The starting design is an 89-residue minibinder, modelled against a DUF1902 domain-containing protein from the Cyanobacteriota/Melainabacteria group.

Target: MTLNDPRKIYTHATNASSNETGAVLHVRYKGTSRDIALDILEVESGTADDEIKRAVAAFLDTSLDDLKLLVIERHENGNLTMRPPAVFG

Starting binder: SMLKNLYEQIRRLLIKIIQFIQKNVERREQQGQQQGGEQEVEKLAEQVLDYGASVFRNAKKATEKDYEKLKNDVKNLEKLFEKYKKLVA

The two are predicted to dock like this:
Amino acid sequence: MTLNDPRKIYTHATNASSNETGAVLHVRYKGTSRDIALDILEVESGTADDEIKRAVAAFLDTSLDDLKLLVIERHENGNLTMRPPAVFG
Amino acid sequence: SMLKNLYEQIRRLLIKIIQFIQKNVERREQQGQQQGGEQEVEKLAEQVLDYGASVFRNAKKATEKDYEKLKNDVKNLEKLFEKYKKLVA
Repeated sequence: MTLNDPRKIYTHATNASSNETGAVLHVRYKGTSRDIALDILEVESGTADDEIKRAVAAFLDTSLDDLKLLVIERHENGNLTMRPPAVFG
Repeated sequence: SMLKNLYEQIRRLLIKIIQFIQKNVERREQQGQQQGGEQEVEKLAEQVLDYGASVFRNAKKATEKDYEKLKNDVKNLEKLFEKYKKLVA
């Protein structure tokens, strides 16, 4: 396990926190990606986009404004993805 | 309830730990990650994250009979986190 890479701290904590087949949120933001366990965020697939964004902003200790333009995708397996909107027309 | 409050305390503490370690790893990467002592810092960060994750996992499935054990676990987690903070100060 390599904890000298800041991009892996959130994913490490998510993996260590799970004791079940828990759903995660993939956050792809500013060229990086990380996984956050939904139970750490206290959200679920049915949680409103704005509430998910507020939880993520608090978790990442960043401004909600940074996340406002991201879109949330809901996958059949219960996982979520938060990412920039597609611009490829 | 006291158990629900303790669960929220544990969740918020784990989030604080993750945020602090993330910020410190980012700082060390920017300042040159090959400085002396980095192996000790990485090992302790992993210990804090893994123990915190374990306390959180146990809190998720806890009942009232687990309350005093979880309170003790929180105290131990806080001590370990303080050790990390002193190491990286």

Two binder helices form the interface. On the first, R11 makes a salt bridge with target E42 and a hydrogen bond to the backbone of target I40, while I15 and I18 cover a patch formed by target Y10, A13, I40 and F59. On the second, F56, R57 and K60 meet target A16 to N19, D39 and I40. All structures and binding outcomes here are computed, not measured. Each candidate is built on the baseline, the best design so far.

The first candidate changes L to F at position 14, F to L at 56 and R to E at 57. L14 grazes target S17 and I40, F56 rests on target S17, D39 and I40, and R57 hydrogen-bonds to the target A16 backbone. These edits presumably make the binder far inferior to the baseline. No reliable pose emerges, so the blame cannot be divided.

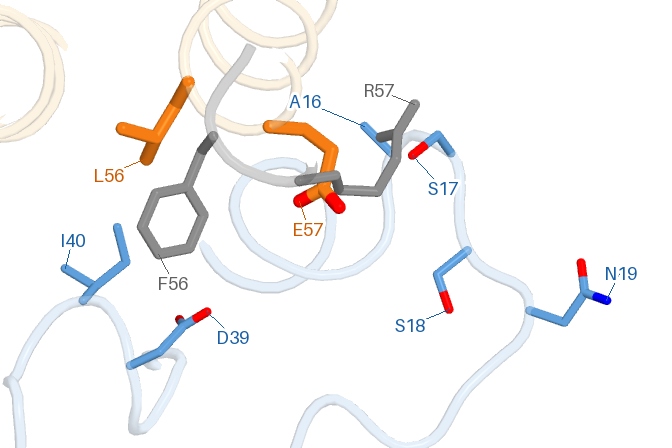
R57E and F56L near target S17, D39 and I40, with old side chains gray, new ones orange and target residues blue. In every panel, a dashed line is a polar contact in that particular model; the description keeps to bonds found in a majority of the models.

Next is V to L at position 25, where valine lies against target N4, D5, P6 and I9. The modelled variant seems no different as a binder, and the baseline stays. Leucine keeps P6 and I9, while binder I21 and Q22 lose contacts, suggesting some slack in this region.

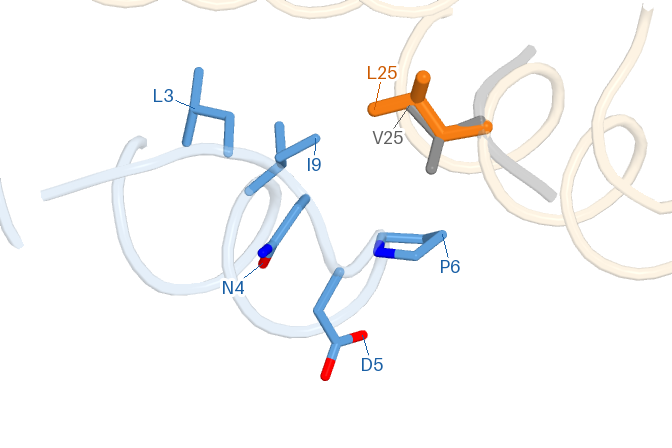
V25L beside target N4, D5, P6 and I9.

Binder K23, which only brushes target D61, is the site of the next edit, K to E at position 23. Should it be adopted, the target is predicted to be held far more weakly. The complex no longer models reliably, perhaps because two acids now face each other.

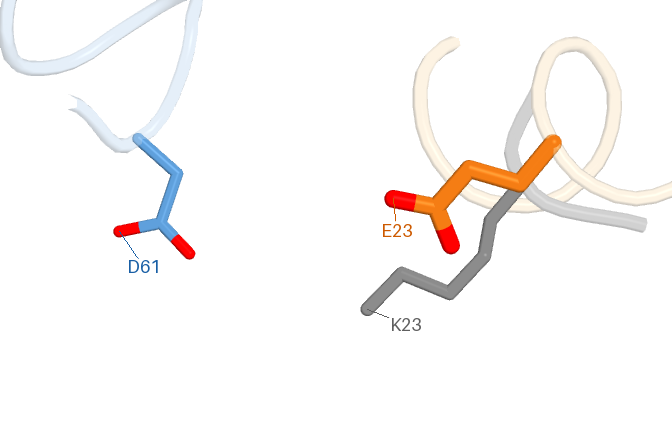
K23E near target D61.

The same lysine by target D61 is then edited K to V at position 23. This one is probably looser than the baseline. Valine finds no lasting contact, and binder Q22 loses target I9. Since a neutral replacement also costs something, the positive charge itself may help.

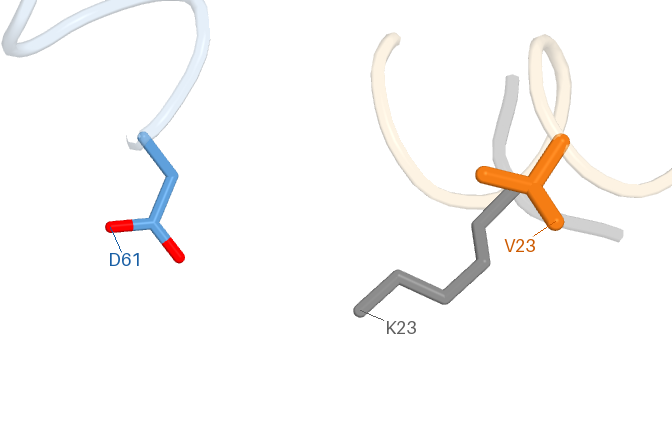
K23V near target D61.

A candidate combines Y to R at position 7, I to E at 15 and L to D at 49. Y7 skims target D39 and E42, I15 sits on target I40 and F59, and L49 meets target H12. Once these are introduced, predicted binding is much weaker. No dependable pose remains. Burying acids in place of hydrophobic contacts is a plausible cause, though neither is tested alone.

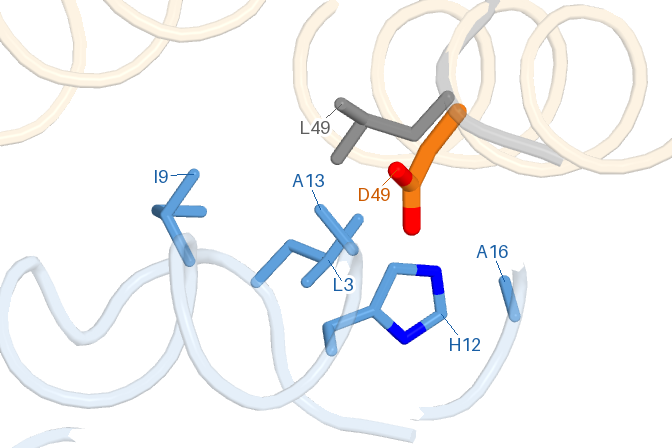
L49D, overlaid on the earlier pose, near target I9, H12 and A13.

The edit E to L at position 29 replaces an acid that touches target P6 and lies near target D5. It presumably leaves binding on par with the baseline, which is kept. Leucine makes no steady contact, so neither the like-charge pairing nor the P6 contact seems to matter much.

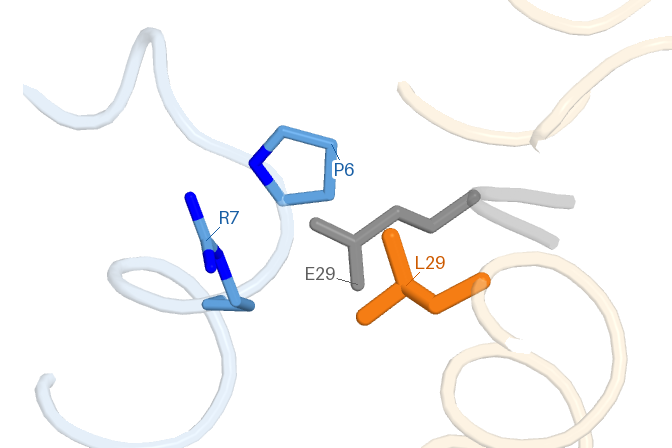
E29L near target P6 and R7.

Now come Y to W at position 7, Q to E at 33 and L to F at 49. Y7 lightly touches target D39 and E42, the loop residue Q33 grazes target N4, and L49 leans on target H12. The modelled variant seems a much weaker binder. Its placement is uncertain, leaving no contacts to explain why.

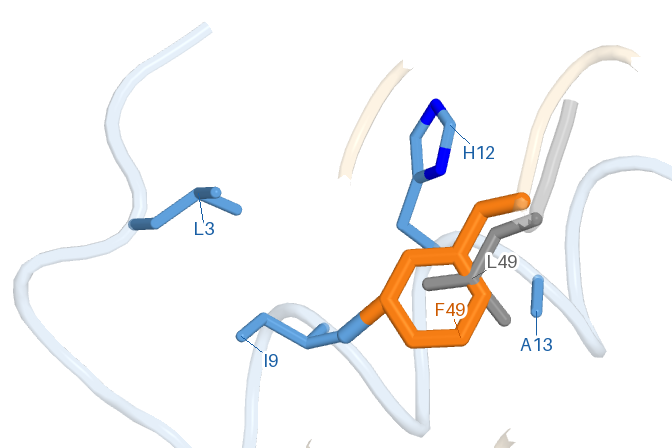
L49F among target L3, I9, H12 and A13.

Another candidate makes Y to L at position 7, E to Q at 8 and E to Q at 46. Y7 and E8 lie near target E42, and E46 contacts target M1, L3 and H12. With these edits, the target is expected to be held more weakly. Q8 gains a hydrogen bond to target E42, but L7 has no steady partner, Q46 loses M1, and binder R57 loses target S17. The losses may outweigh the new bond.

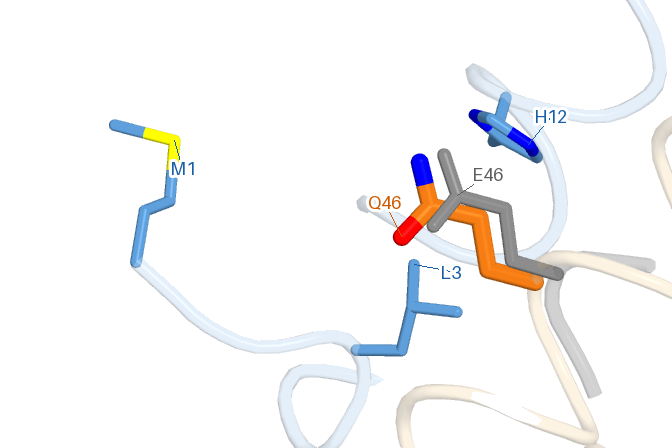
E46Q beside target M1, L3 and H12.

The next edits are R to E at position 11, E to K at 26 and K to L at 60. R11 and K60 form salt bridges with target E42 and D39 respectively, and E26 touches target P6. The result is probably far looser than the baseline. No convincing pose appears, plausibly because both bridges go and an acid now faces target E42.

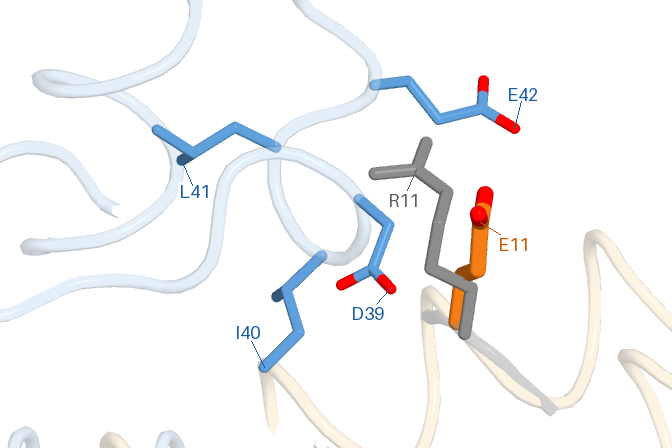
R11E, overlaid on the earlier pose, near target I40 and E42.

The edit R to Y at position 57 replaces a side chain that bonds to the target A16 backbone and runs along target S17 to N19. Once it is introduced, the binder is predicted to be tighter, and it becomes the baseline. Tyrosine keeps S17 and S18 and both touches and hydrogen-bonds to target D39, a likely source of the gain. Elsewhere, binder L14 settles onto target I40 and binder E26 pairs with target R34, while binder Q22 and V25 lose some contacts.

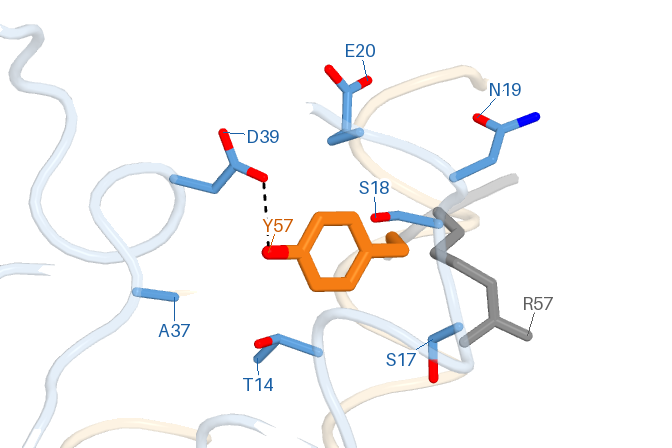
R57Y among target S17, S18 and D39.

On this baseline come L to Y at position 14, Q to N at 19 and E to R at 42. L14 rests on target I40, Q19 bonds to the backbone of target A58 and F59, and binder E42 grazes target M1 and L3. The edits presumably make a superior binder, and all are carried forward. The pose shifts: Y14 stays on I40, binder N19 keeps the F59 bond, and R42 just reaches target P6. The gain may reflect this reseating and cannot be assigned to one edit.

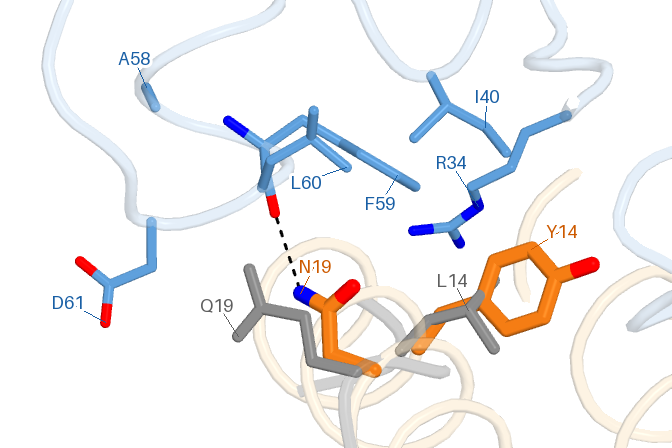
Q19N and L14Y near target R34, I40, A58 and F59.

Binder N19, bonded to the target F59 backbone, is then edited N to D at position 19. The modelled variant seems a far weaker binder. No trustworthy pose is found. Aspartate is nearly the same size but lacks the amide hydrogens, so this site probably needs a hydrogen-bond donor.

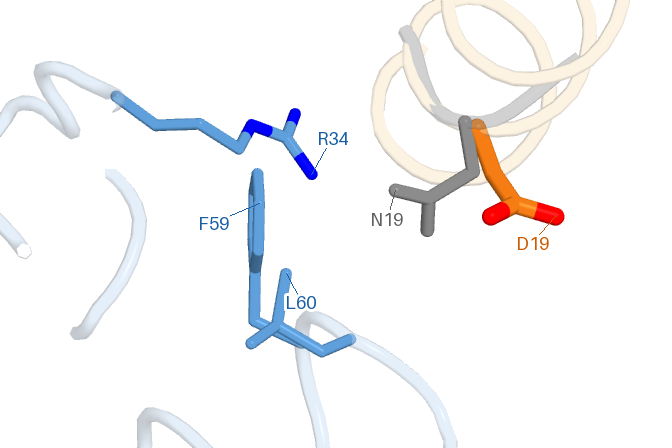
N19D, overlaid on the earlier pose, near target R34, F59 and L60.

A candidate brings together E to Q at position 8, A to K at 53 and S to E at 54. E8 sits close to target E42, while A53 and S54 have no steady partner in this pose. Should these be adopted, the target is expected to be held more tightly, so this is the new baseline. Q8 hydrogen-bonds to target E42 as binder Y7 lets go of it, K53 brushes target T21, and E54 stays free. Relieving repulsion may help, but Q8 also appeared in a losing combination and is never isolated.

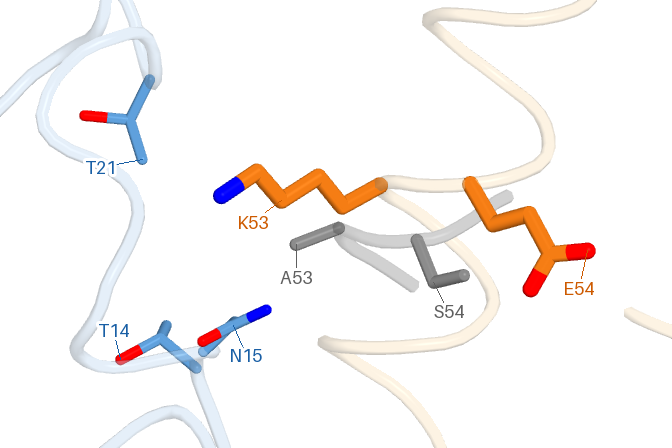
A53K and S54E near target T14, N15 and T21.

The edit R to H at position 11 alters the residue that bridges to target E42 and bonds to the target I40 backbone. It is probably much looser than the baseline. Histidine keeps the backbone bond and still touches E42, but the salt bridge and binder Q8's bond vanish, even as binder Y7 regains its own. The long, charged side chain appears to be what counts.

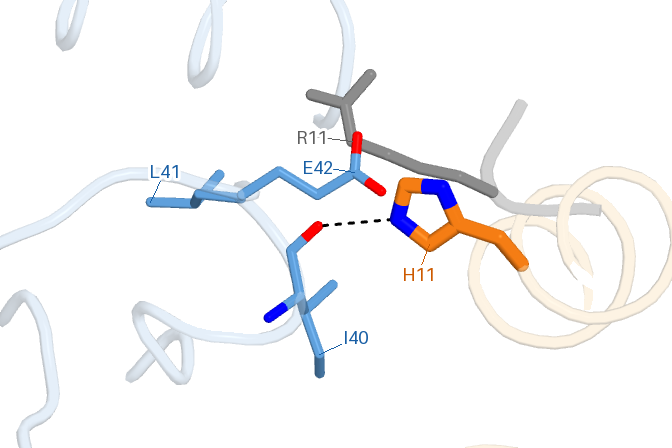
R11H beside target I40, L41 and E42.

Next is K to P at position 53, where lysine only skims target T21. Once it is introduced, predicted binding is weaker. Proline grazes target A13 and A16. With little contact at stake, disruption of the second helix is the likelier cause.

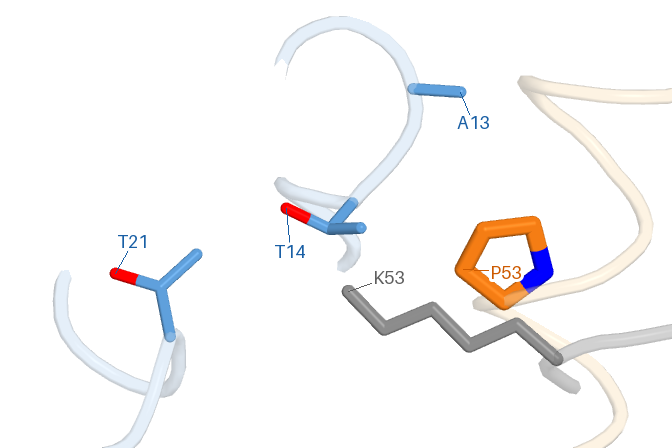
K53P near target A13, T14 and T21.

Then come R to Q at position 11, E to L at 46 and K to R at 60. R11 holds target I40 and E42, E46 now has no steady partner, and K60 lies on target D39. The edits presumably make the binder far inferior. It cannot be docked with confidence. Losing R11's charge would fit the histidine result, though the other edits may contribute.

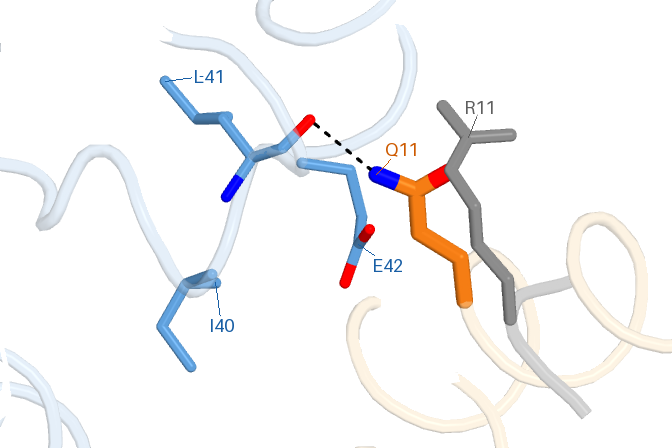
R11Q near target I40, L41 and E42.

The edit Y to I at position 57 replaces the ring that touches and hydrogen-bonds to target D39. The modelled variant seems a much weaker binder. Isoleucine contacts target A16 instead, and binder K60 also loses D39. New contacts with target A13 and Y10 apparently cannot replace the hold on that acid.

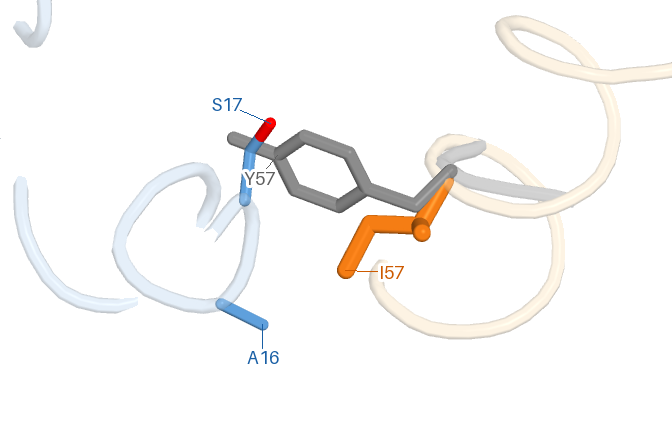
Y57I near target A16 and S17, with the old binder overlaid on the new pose.

A candidate changes Q to L at position 8, R to L at 11 and Q to W at 22. Q8 and R11 both engage target E42, and Q22 rests on target Y10. With these edits, the target is predicted to be held far more weakly. L8 has no steady partner, L11 touches target I40 and E42 without bonding, and W22 adds target R34. Extra hydrophobic surface seems a poor substitute for the polar bonds.

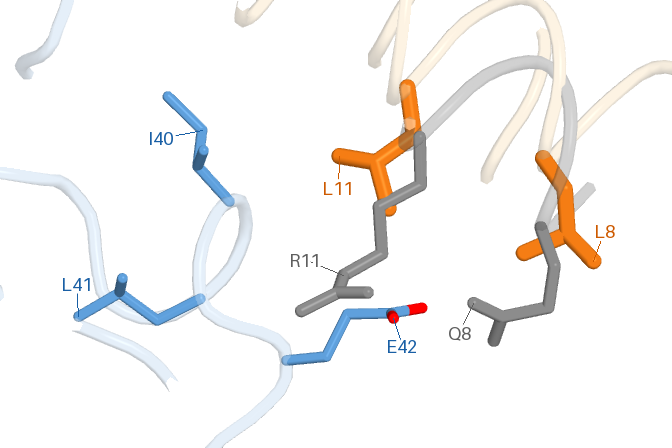
R11L and Q8L beside target I40, L41 and E42.

The best design carries E8Q, L14Y, Q19N, E42R, A53K, S54E and R57Y. It is predicted to bind far better than the start, with a confidently modelled interface.

Final binder: SMLKNLYQQIRRLYIKIINFIQKNVERREQQGQQQGGEQEVRKLAEQVLDYGKEVFYNAKKATEKDYEKLKNDVKNLEKLFEKYKKLVA

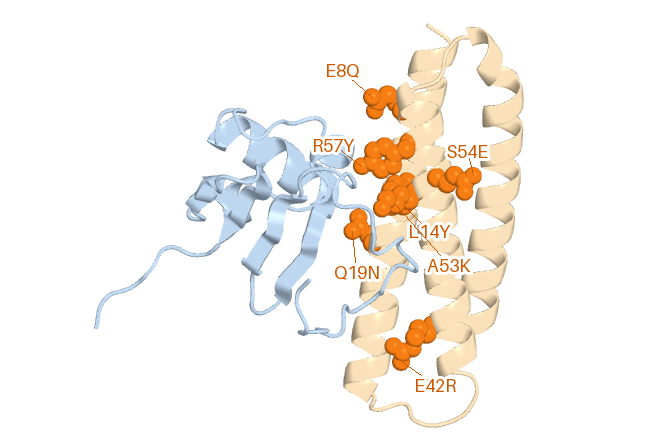
The final complex, with the target pale blue, the binder pale orange and side chains that differ from the start as orange spheres.

For this target, the predictions favor hydrophobic contact framed by specific polar bonds. Binder Y14, I15 and F56 cover target I40, I15 also meets target F59, and binder Q22 and L49 rest on target Y10. Position 11 needs arginine to pair with target E42, with Q8 bonding alongside. Position 57 does best with tyrosine, bonded to target D39 and flanked by binder K60. Position 19 suits a neutral amide, which in the final model reaches target R34 and the F59 backbone, and position 23 prefers lysine. Positions 25 and 29 tolerated leucine in the starting pose. The predictions disfavor acids at 19 and 23, isoleucine at 57, proline at helical position 53, and every tested loss of R11.